Client: What is the target?

Consultant: An ArsR-family transcriptional regulator from Actinacidiphila alni, or possibly one domain of it. The site is mostly helical, with hydrophobic side chains bordered by polar residues and loops. All structures and binding effects here are inferred by computation; none is observed.

Client: The target reads: MQRSLYSHMAIREFQTRAISGARSRGTEGGGGPTPTDSQMRLILIWYGLHVMISRDDAPAPDLQAATELLRALASPVRMGIVRELADGDRRVSELVAALGVTQPLVSQHLRILRNSRIVVSHRTAREITYSLADDHVAEIVLSAIRHTQE

The starting design, a three-helix minibinder, reads: SDRIFRLFDRAMGALVEAVNTGEFDDLFDDFEDAHDDFRAEALRYNANAVRASRIIYDAFFEFKDEHDAAQ

Predicted complex (target, then binder):
């Protein structure tokens, strides 16, 4: 079983690499000799992802990226949002009205779409508006809808 | 071979800076730039690197949400 020494070595290696790449400030650095809970989580994420990247058990990255895009679109609410945004920028309230669903649900789906880089948000004065990051995603959604009606 | 891990470390470093400072909004553009470089390389490297780039991107917002909830 892995021991705390192993985790300690991973902490030092990660902190060295990450801190050398971070923007310079008159800063506290990565903290003292004991990592915070957040730093420990980041070290575990770093280690797990480093191992993951090292494994070449699925060698089709373009298919992986396309699958992630299609998974992000695999929701009637999210496809509806993309279709609405194809016709122009929208506030959350406008999407709620157009889709006939609750505001918390629209906000949840907008977060999924933003994290998938399908939509971007814009802050203007007292409002947040959303737009499509790329018109090609709208074409994918509209083509799918049209296909099912043929 | 070294390039994928250098870009991975840069993206993780940008995430660490946001978490340690709590300046998620101010540091988002720098994080996204570092992440974009890593993802571009991941698309040429392997599917697991593409998955890793997604996990890093999601982690930024997970830590941000925890930070905002604690304010």
């Amino acid at each position: 079983m892995q021991r705390s020494l192993y985790s300690h070595m991973a902490i030092r290696e990660f902190q060295t690499r990450a801190i050398s790449g971070a923007r310079s400030r008159g800063t506290e650095g990565g903290g003292g000799p004991t990592p915070t809970d957040s730093q420990m989580r980041l070290i575990l994420i770093w280690y797990g992802l480093h191992v993951m990247i090292s494994r070449d058990d699925a060698p089709a990255p373009d298919l992986q990226a396309a699958t992630e895009l299609l998974r992000a679109l695999a929701s009637p609410v999210r496809m509806g949002i993309v279709r609405e945004l194809a016709d122009g920028d929208r506030r959350v309230s406008e999407l709620v009205a157009a889709l006939g669903v609750t505001q918390p649900l629209v906000s949840q789906h907008l977060r999924i779409l933003r994290n998938s880089r399908i939509v971007v948000s814009h802050r203007t004065a007292r409002e947040i508006t959303y737009s499509l990051a790329d018109d090609h995603v709208a074409e994918i959604v509209l083509s799918a809808i049209r296909h099912t009606q043929e | 071979s070294d390039r994928i891990f250098r870009l991975f470390d840069r993206a993780m470093g940008a995430l660490v800076e946001a978490v340690n400072t709590g300046e998620f909004d101010d540091l988002f553009d720098d994080f996204e730039d570092a992440h974009d470089d890593f993802r571009a390389e991941a698309l040429r490297y392997n599917a697991n690197a593409v998955r890793a780039s997604r996990i890093i991107y999601d982690a930024f917002f997970e830590f941000k949400d925890e930070h905002d909830a604690a304010q």

The first trial gives the binder phenylalanine in place of Glu17, which pairs with target Arg25, and valine in place of Ile55, which touches target Leu49 and Met52. How would affinity compare?

Consultant: Predicted affinity is comparable. Phe17 finds no steady partner and Val55 keeps only target Leu49, so both lost contacts seem dispensable. The start remains the parent, the design each trial builds on.

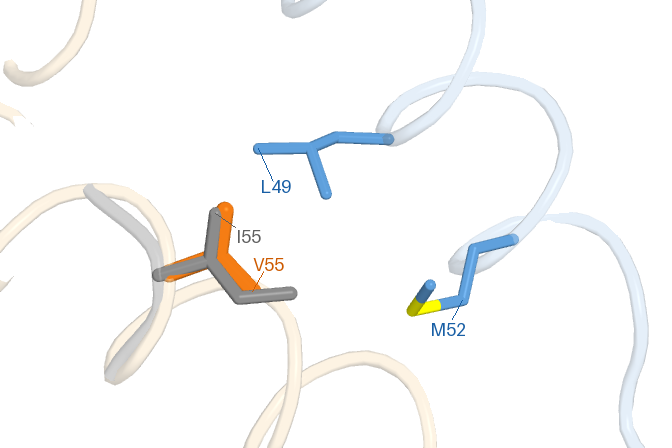
Valine (orange) in place of Ile55 (gray), beside target Leu49 and Met52 (blue). Here and below, any dashes link polar atoms that lie close in one sampled model; some don't hold up in repeat predictions, and the text doesn't count them.

Client: Would tyrosine in place of Asn46 and Phe61, threonine in place of Ala47 and glutamine in place of Asp65 mature affinity? Loop residue Asn46 hydrogen-bonds to the target's Ile53 and Arg55 backbone; the others meet target Asn115, Ala58 and Arg111, respectively.

Consultant: No, predicted affinity erodes. The binder shifts, Tyr46 loses those backbone bonds and Gln65 loses a salt bridge. Thr47's new bond to target Gln64 apparently cannot compensate.

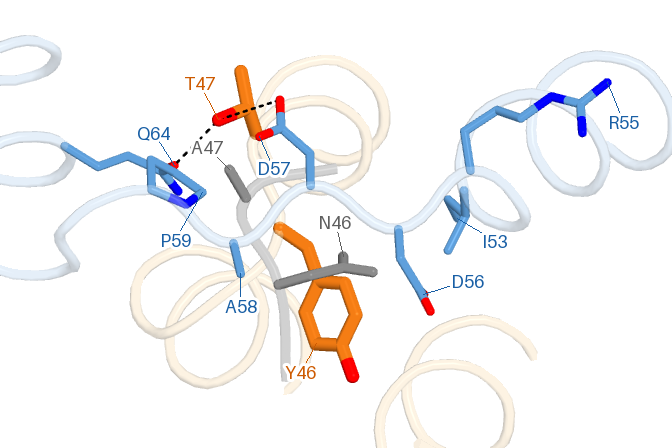
Threonine in place of Ala47 and tyrosine in place of Asn46, near target Ile53, Arg55 and Gln64.

Client: Take tryptophan in place of Glu32 and Ala47, and tyrosine in place of His35 and Ile55. Glu32 and His35 both contact target Arg117. Is binding more or less avid?

Consultant: Neither, as modelled. Trp32 reaches target Arg111 and Ile112, and Trp47 target Pro59, but binder Val50 loses contacts and Tyr35 loses a hydrogen bond. Gains and losses may cancel.

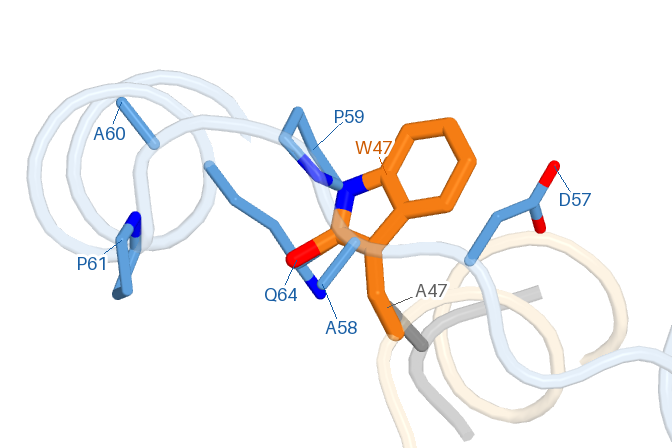
Tryptophan in place of Ala47, near target Pro59 and Gln64.

Client: Next come leucine in place of Ala49 and Arg54, asparagine in place of Arg51, and valine in place of Ile55. Ala49 touches target Ile53, Arg51 target Gln64, and Arg54 bonds to target Asn115 and Ser116. Positive, negative or null?

Consultant: Strongly negative in the prediction, with no reliable placement on the target. Val55 was tolerated earlier; crowding at 49 or lost hydrogen bonds at 54 could be responsible.

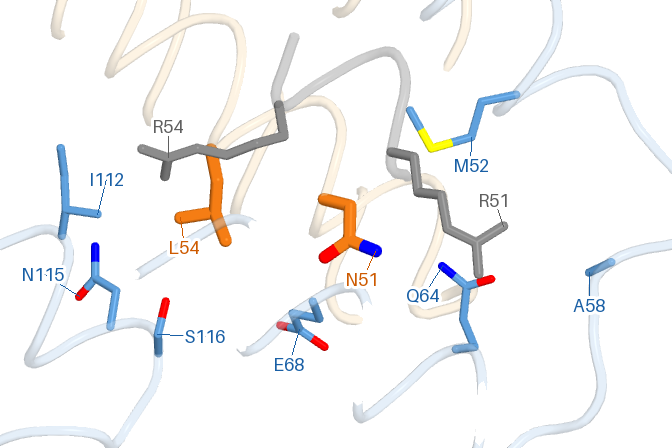
Asparagine in place of Arg51 and leucine in place of Arg54, near target Gln64, Glu68 and Asn115.

Client: Would binding differ with tyrosine in place of Glu32, tryptophan in place of Phe38, arginine in place of Ala47 and methionine in place of Phe61? Phe38 rests against target Ile53.

Consultant: Yes, it is predicted to weaken. Trp38 keeps that contact and Arg47 pairs with target Asp57, but binder Asn48 loses its bond to that aspartate and Met61 disengages. The new salt bridge may simply displace an existing interaction.

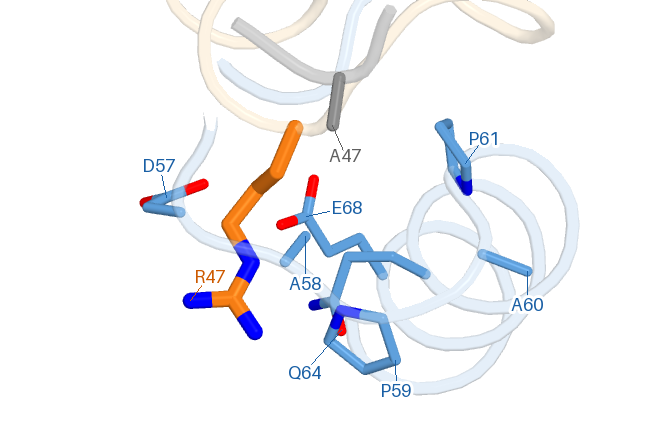
Arginine in place of Ala47, near target Asp57, Ala58 and Gln64.

Client: Would histidine in place of Arg51 and tryptophan in place of Phe61, neighbors of target Gln64 and Asn115, improve the binder?

Consultant: Probably not; predicted binding looks unchanged. His51 turns to target Met52, and Trp61 lies against target Arg111 and Arg114. Both positions seem able to swap partners.

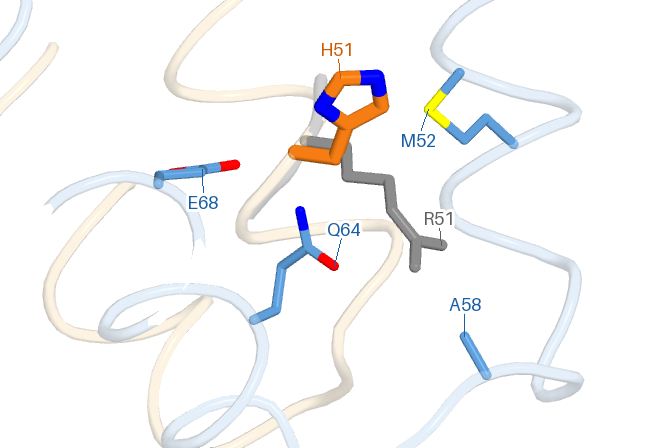
Histidine in place of Arg51, near target Met52 and Gln64.

Client: Imagine alanine in place of Phe8 and glutamate in place of Asn46. Phe8 nestles among target Trp46, Leu49, His50 and Ile53. How would affinity compare?

Consultant: It is computed to be far lower, and no dependable complex emerges. Alanine probably leaves a hydrophobic gap, while glutamate cannot donate asparagine's hydrogen bonds. Either could matter.

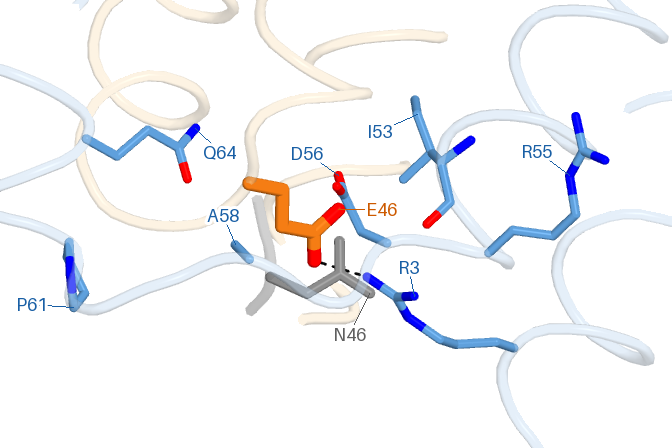
Glutamate in place of Asn46, near target Ile53, Arg55 and Asp56.

Client: Would glutamine in place of Asp30, Phe63 and Glu66, with glutamate in place of Asn48, mature affinity? Asp30 is unengaged, Phe63 covers target Leu42 and Ile45, Glu66 pairs with target Arg41, and Asn48 bonds to the target's Met52 and Arg55 backbone.

Consultant: No, modelled affinity falls. Glu48 loses those bonds, Gln66 the salt bridge, and Gln63 only bonds to target Ser38. A polar amide likely suits that hydrophobic patch poorly.

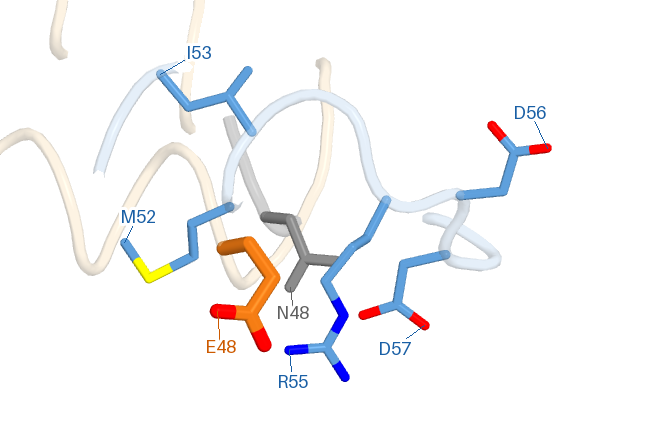
Glutamate in place of Asn48, near target Met52, Arg55 and Asp57.

Client: Now alanine in place of Val16, aspartate in place of Glu23, asparagine in place of Leu27 and glutamine in place of Arg54. Val16 touches target Phe14, Ala18 and Leu42; Glu23 and Leu27 have no partners. More or less avid?

Consultant: Apparently neither, by prediction. Ala16 retains target Phe14, and Gln54 still bonds to the target's Asn115 backbone, so arginine's charge seems unnecessary.

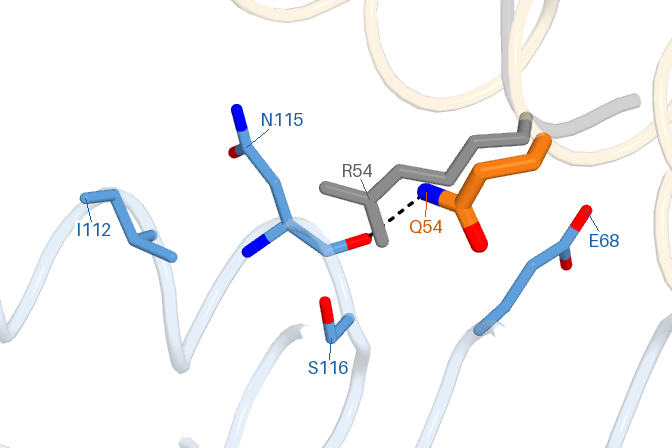
Glutamine in place of Arg54, near target Glu68 and Asn115.

Client: Consider glycine in place of Asp9, methionine in place of Val16, glutamate in place of His35 and leucine in place of Val50. Asp9 hydrogen-bonds to target Trp46; Val50 fits against target Pro61, Gln64 and Ala65. Is the effect positive, negative or null?

Consultant: The computed effect is sharply negative, leaving the binding mode uncertain. Glycine removes a hydrogen-bonding side chain and may loosen the first helix; leucine may overfill Val50's niche.

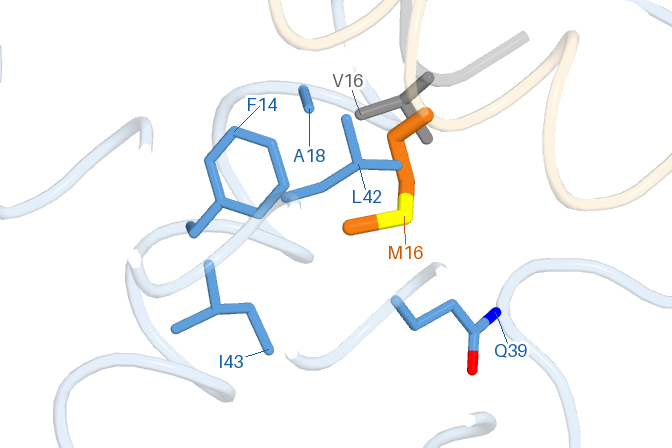
Methionine in place of Val16, overlaid on the parent's pose near target Phe14 and Leu42.

Client: Would binding change with aspartate in place of Ala52, glutamate in place of Asp58, leucine in place of Phe61 and lysine in place of Glu66? Ala52 sits against target Leu49 and Ile53; Asp58 grazes target Asn115.

Consultant: Yes, it is expected to be much weaker, without a credible docked arrangement. Plausibly, Asp52 buries a charge among hydrophobic residues and Lys66 repels target Arg41.

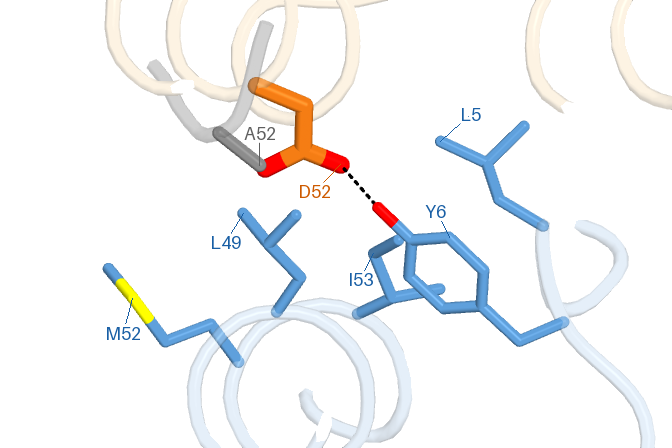
Aspartate in place of Ala52, near target Leu49 and Ile53.

Client: Is the binder better with tryptophan in place of Val16, tyrosine in place of Glu17, serine in place of Asn20 and glutamate in place of Asp36? Asn20 brushes target Gln39; Asp36 pairs with target Arg117.

Consultant: Probably not; the prediction is level. Trp16 adds target Gln39 and Ile43, Tyr17 meets target Tyr6, Ser20 bonds to target Gln39, and Glu36 keeps the salt bridge. Contacts slip elsewhere, perhaps offsetting these.

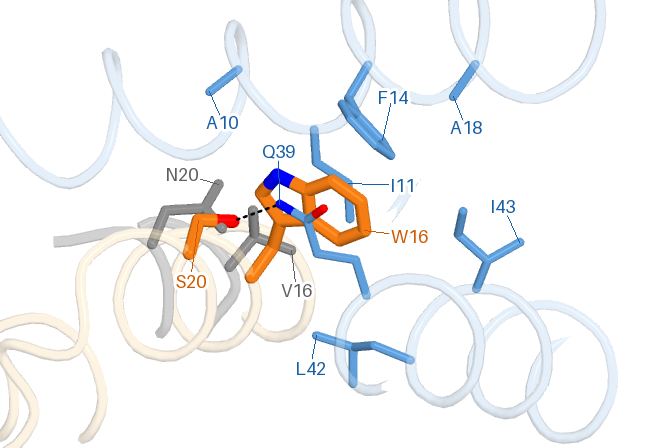
Tryptophan in place of Val16 and serine in place of Asn20, near target Phe14, Gln39 and Leu42.

Client: Picture tryptophan in place of Val19, which touches target Leu42, tyrosine in place of Asp36, aspartate in place of Asn48 and glutamine in place of Phe61. Where does affinity land?

Consultant: Far below the parent's, as modelled, with no trustworthy pose. Like glutamate earlier, Asp48 cannot donate hydrogen bonds and may repel target Asp57, though its companions could share the blame.

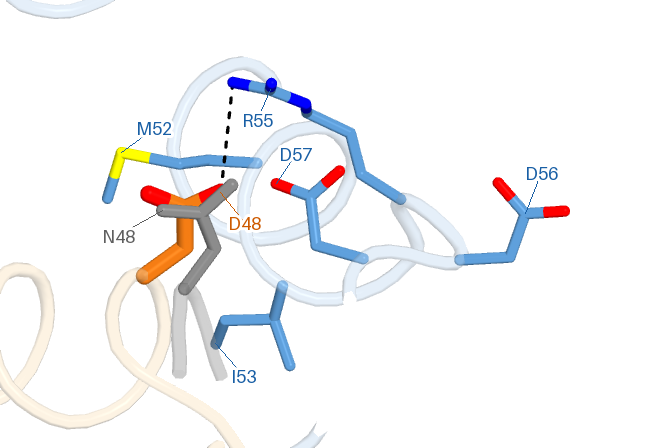
Aspartate in place of Asn48, near target Met52, Arg55 and Asp57.

Client: Would glutamine in place of the unengaged Glu23, with tyrosine in place of the backbone-bonding Asn46, mature affinity?

Consultant: No, predicted affinity drops steeply and the placement becomes unreliable. Every trial replacing Asn46 has fared worse, suggesting that its small amide helps fasten the binder's loop to the target.

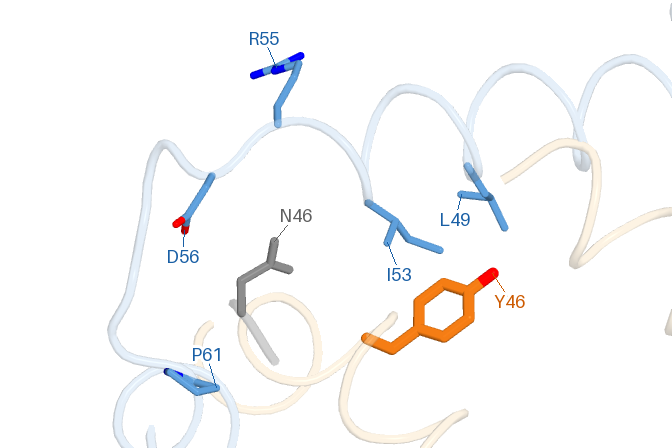
Tyrosine in place of Asn46, overlaid on the parent's pose near target Ile53 and Arg55.

Client: And histidine in place of Phe38 with methionine in place of Ile55, beside target Ile53 and Leu49, respectively? More or less avid?

Consultant: Much less, the predictions suggest; no convincing complex forms. Position 55 has accepted valine and tyrosine, so I suspect histidine, a polar ring in a hydrophobic spot.

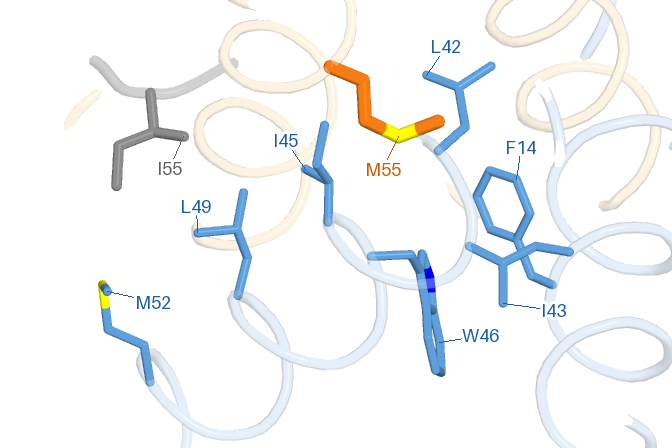
Methionine in place of Ile55, overlaid on the parent's pose near target Leu49 and Met52.

Client: Take tyrosine in place of Phe8, lysine in place of Glu17, methionine in place of Phe38 and isoleucine in place of Ala49. All but Glu17 touch target Ile53. Which way does affinity go?

Consultant: The predicted effect is heavily negative, with the pose unresolved. Three mutations around one target residue may spoil the fit, and both trials enlarging Ala49 have fared badly.

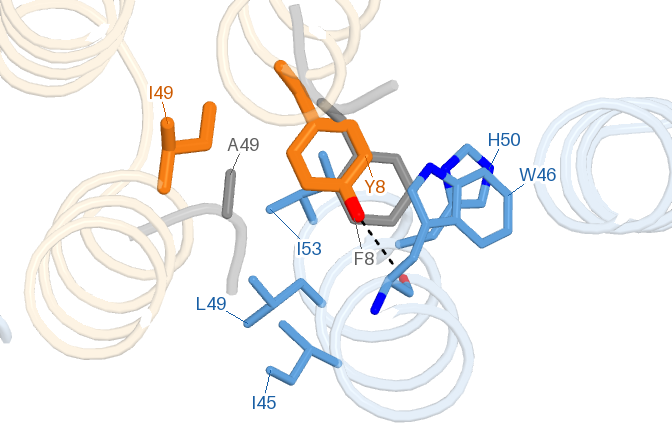
Tyrosine in place of Phe8 and isoleucine in place of Ala49, near target Leu49, His50 and Ile53.

Client: Would serine in place of Thr21 and glycine in place of Leu27 alter binding? Neither original residue steadily touches the target.

Consultant: Yes, it is predicted to strengthen, making this the new parent. Neither replacement touches the target either. Binder Asp58 gains a bond to target Asn115 while other contacts vanish, so the contacts don't explain the gain.

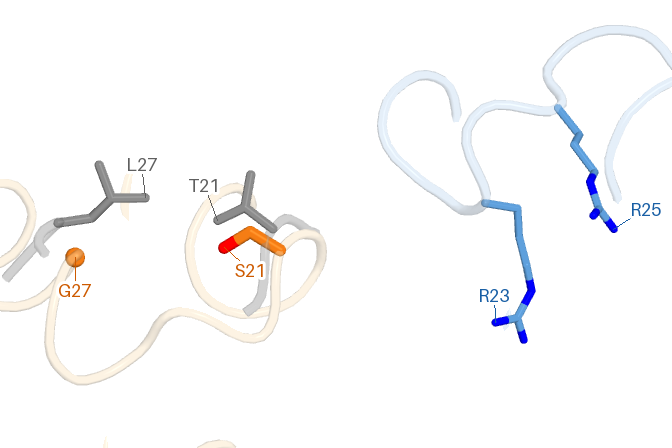
Serine in place of Thr21 and glycine in place of Leu27, with target Arg23 and Arg25.

Client: Would leucine in place of Phe8, alanine in place of Asp30, glycine in place of Ala47 and glutamine in place of Arg54 improve that parent? There, Ala47 touches target Ala58 and Gln64, and Arg54 only target Glu68.

Consultant: Probably, yes: predicted binding improves, and all four carry forward. Leu8 keeps target Leu49 and His50, Gly47 bonds backbone to backbone with target Pro59, and Gln54 restores the bond to target Asn115. Glycine may let the target's loop settle closer, but no mutation is isolated.

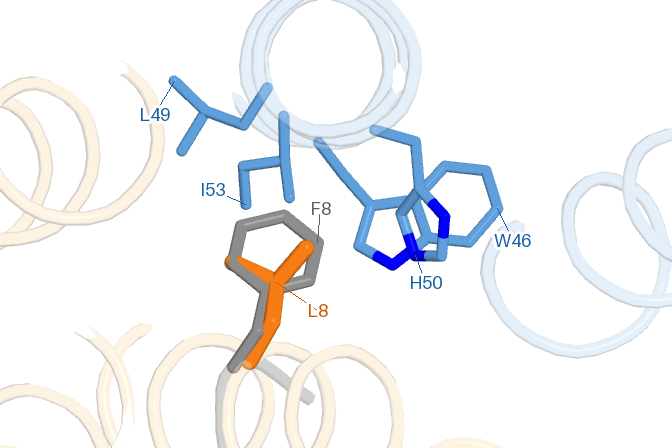
Leucine in place of Phe8, near target Trp46, Leu49, His50 and Ile53.

Client: Imagine proline in place of Asp2, tyrosine in place of Ala11, alanine in place of Val16 and leucine in place of Ala34. Only Val16 contacts the target, around Phe14. How would affinity compare?

Consultant: Higher, by prediction, so these are kept. Ala16 only skims target Phe14 and Leu42, and the others stay unengaged, while binder Leu8 gains target Ile53. Better packing within the binder is conceivable, but the contacts don't settle it.

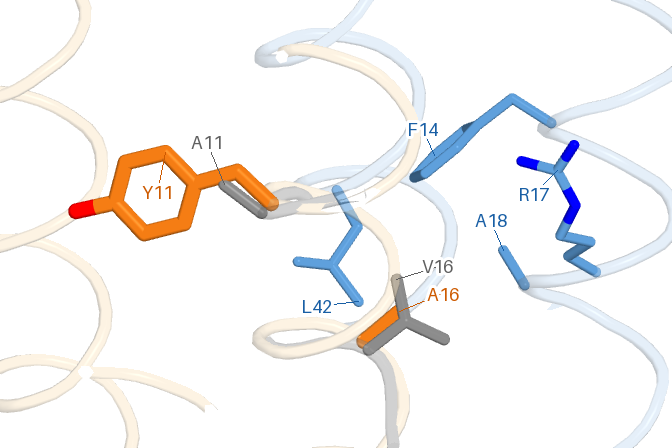
Alanine in place of Val16 and tyrosine in place of Ala11, near target Phe14 and Leu42.

Client: Which design is best overall?

Consultant: That last one, predicted to bind far better than the start, with a confidently modelled interface: SPRIFRLLDRYMGALAEAVNSGEFDDGFDAFEDLHDDFRAEALRYNGNAVRASQIIYDAFFEFKDEHDAAQ

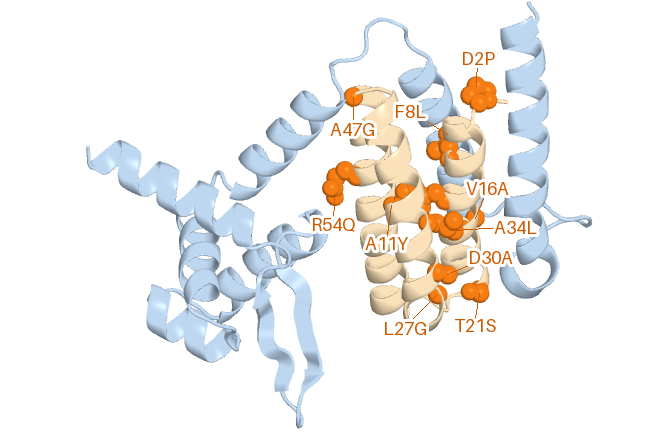
The final complex, target pale blue and binder pale orange, with side chains differing from the start as orange spheres.

Client: What does this target want from a binder?

Consultant: The predictions favor hydrophobic cover for target Leu42, Ile45, Trp46, Leu49 and Ile53, supplied by binder Phe5, Leu8, Met12, Ile55, Ile56 and Phe63. They favor small residues at binder positions 49 and 52, valine at 50 and phenylalanine at 38.

Along the target's backbone from Met52 to Pro59, they favor hydrogen bonds from binder Asn46, Gly47 and Asn48. Binder Gln54 suits target Asn115, Asp9 suits target Trp46, and acids at 36, 65 and 66 match target Arg117, Arg111 and Arg41.

They disfavor replacing either asparagine, enlarging Ala49, or putting polar groups on the hydrophobic patch, though mutations always came in groups, so individual blame is inferred. Extra bulk at binder positions 16 and 47 brings no predicted gain, and positions away from the interface deserve attention too.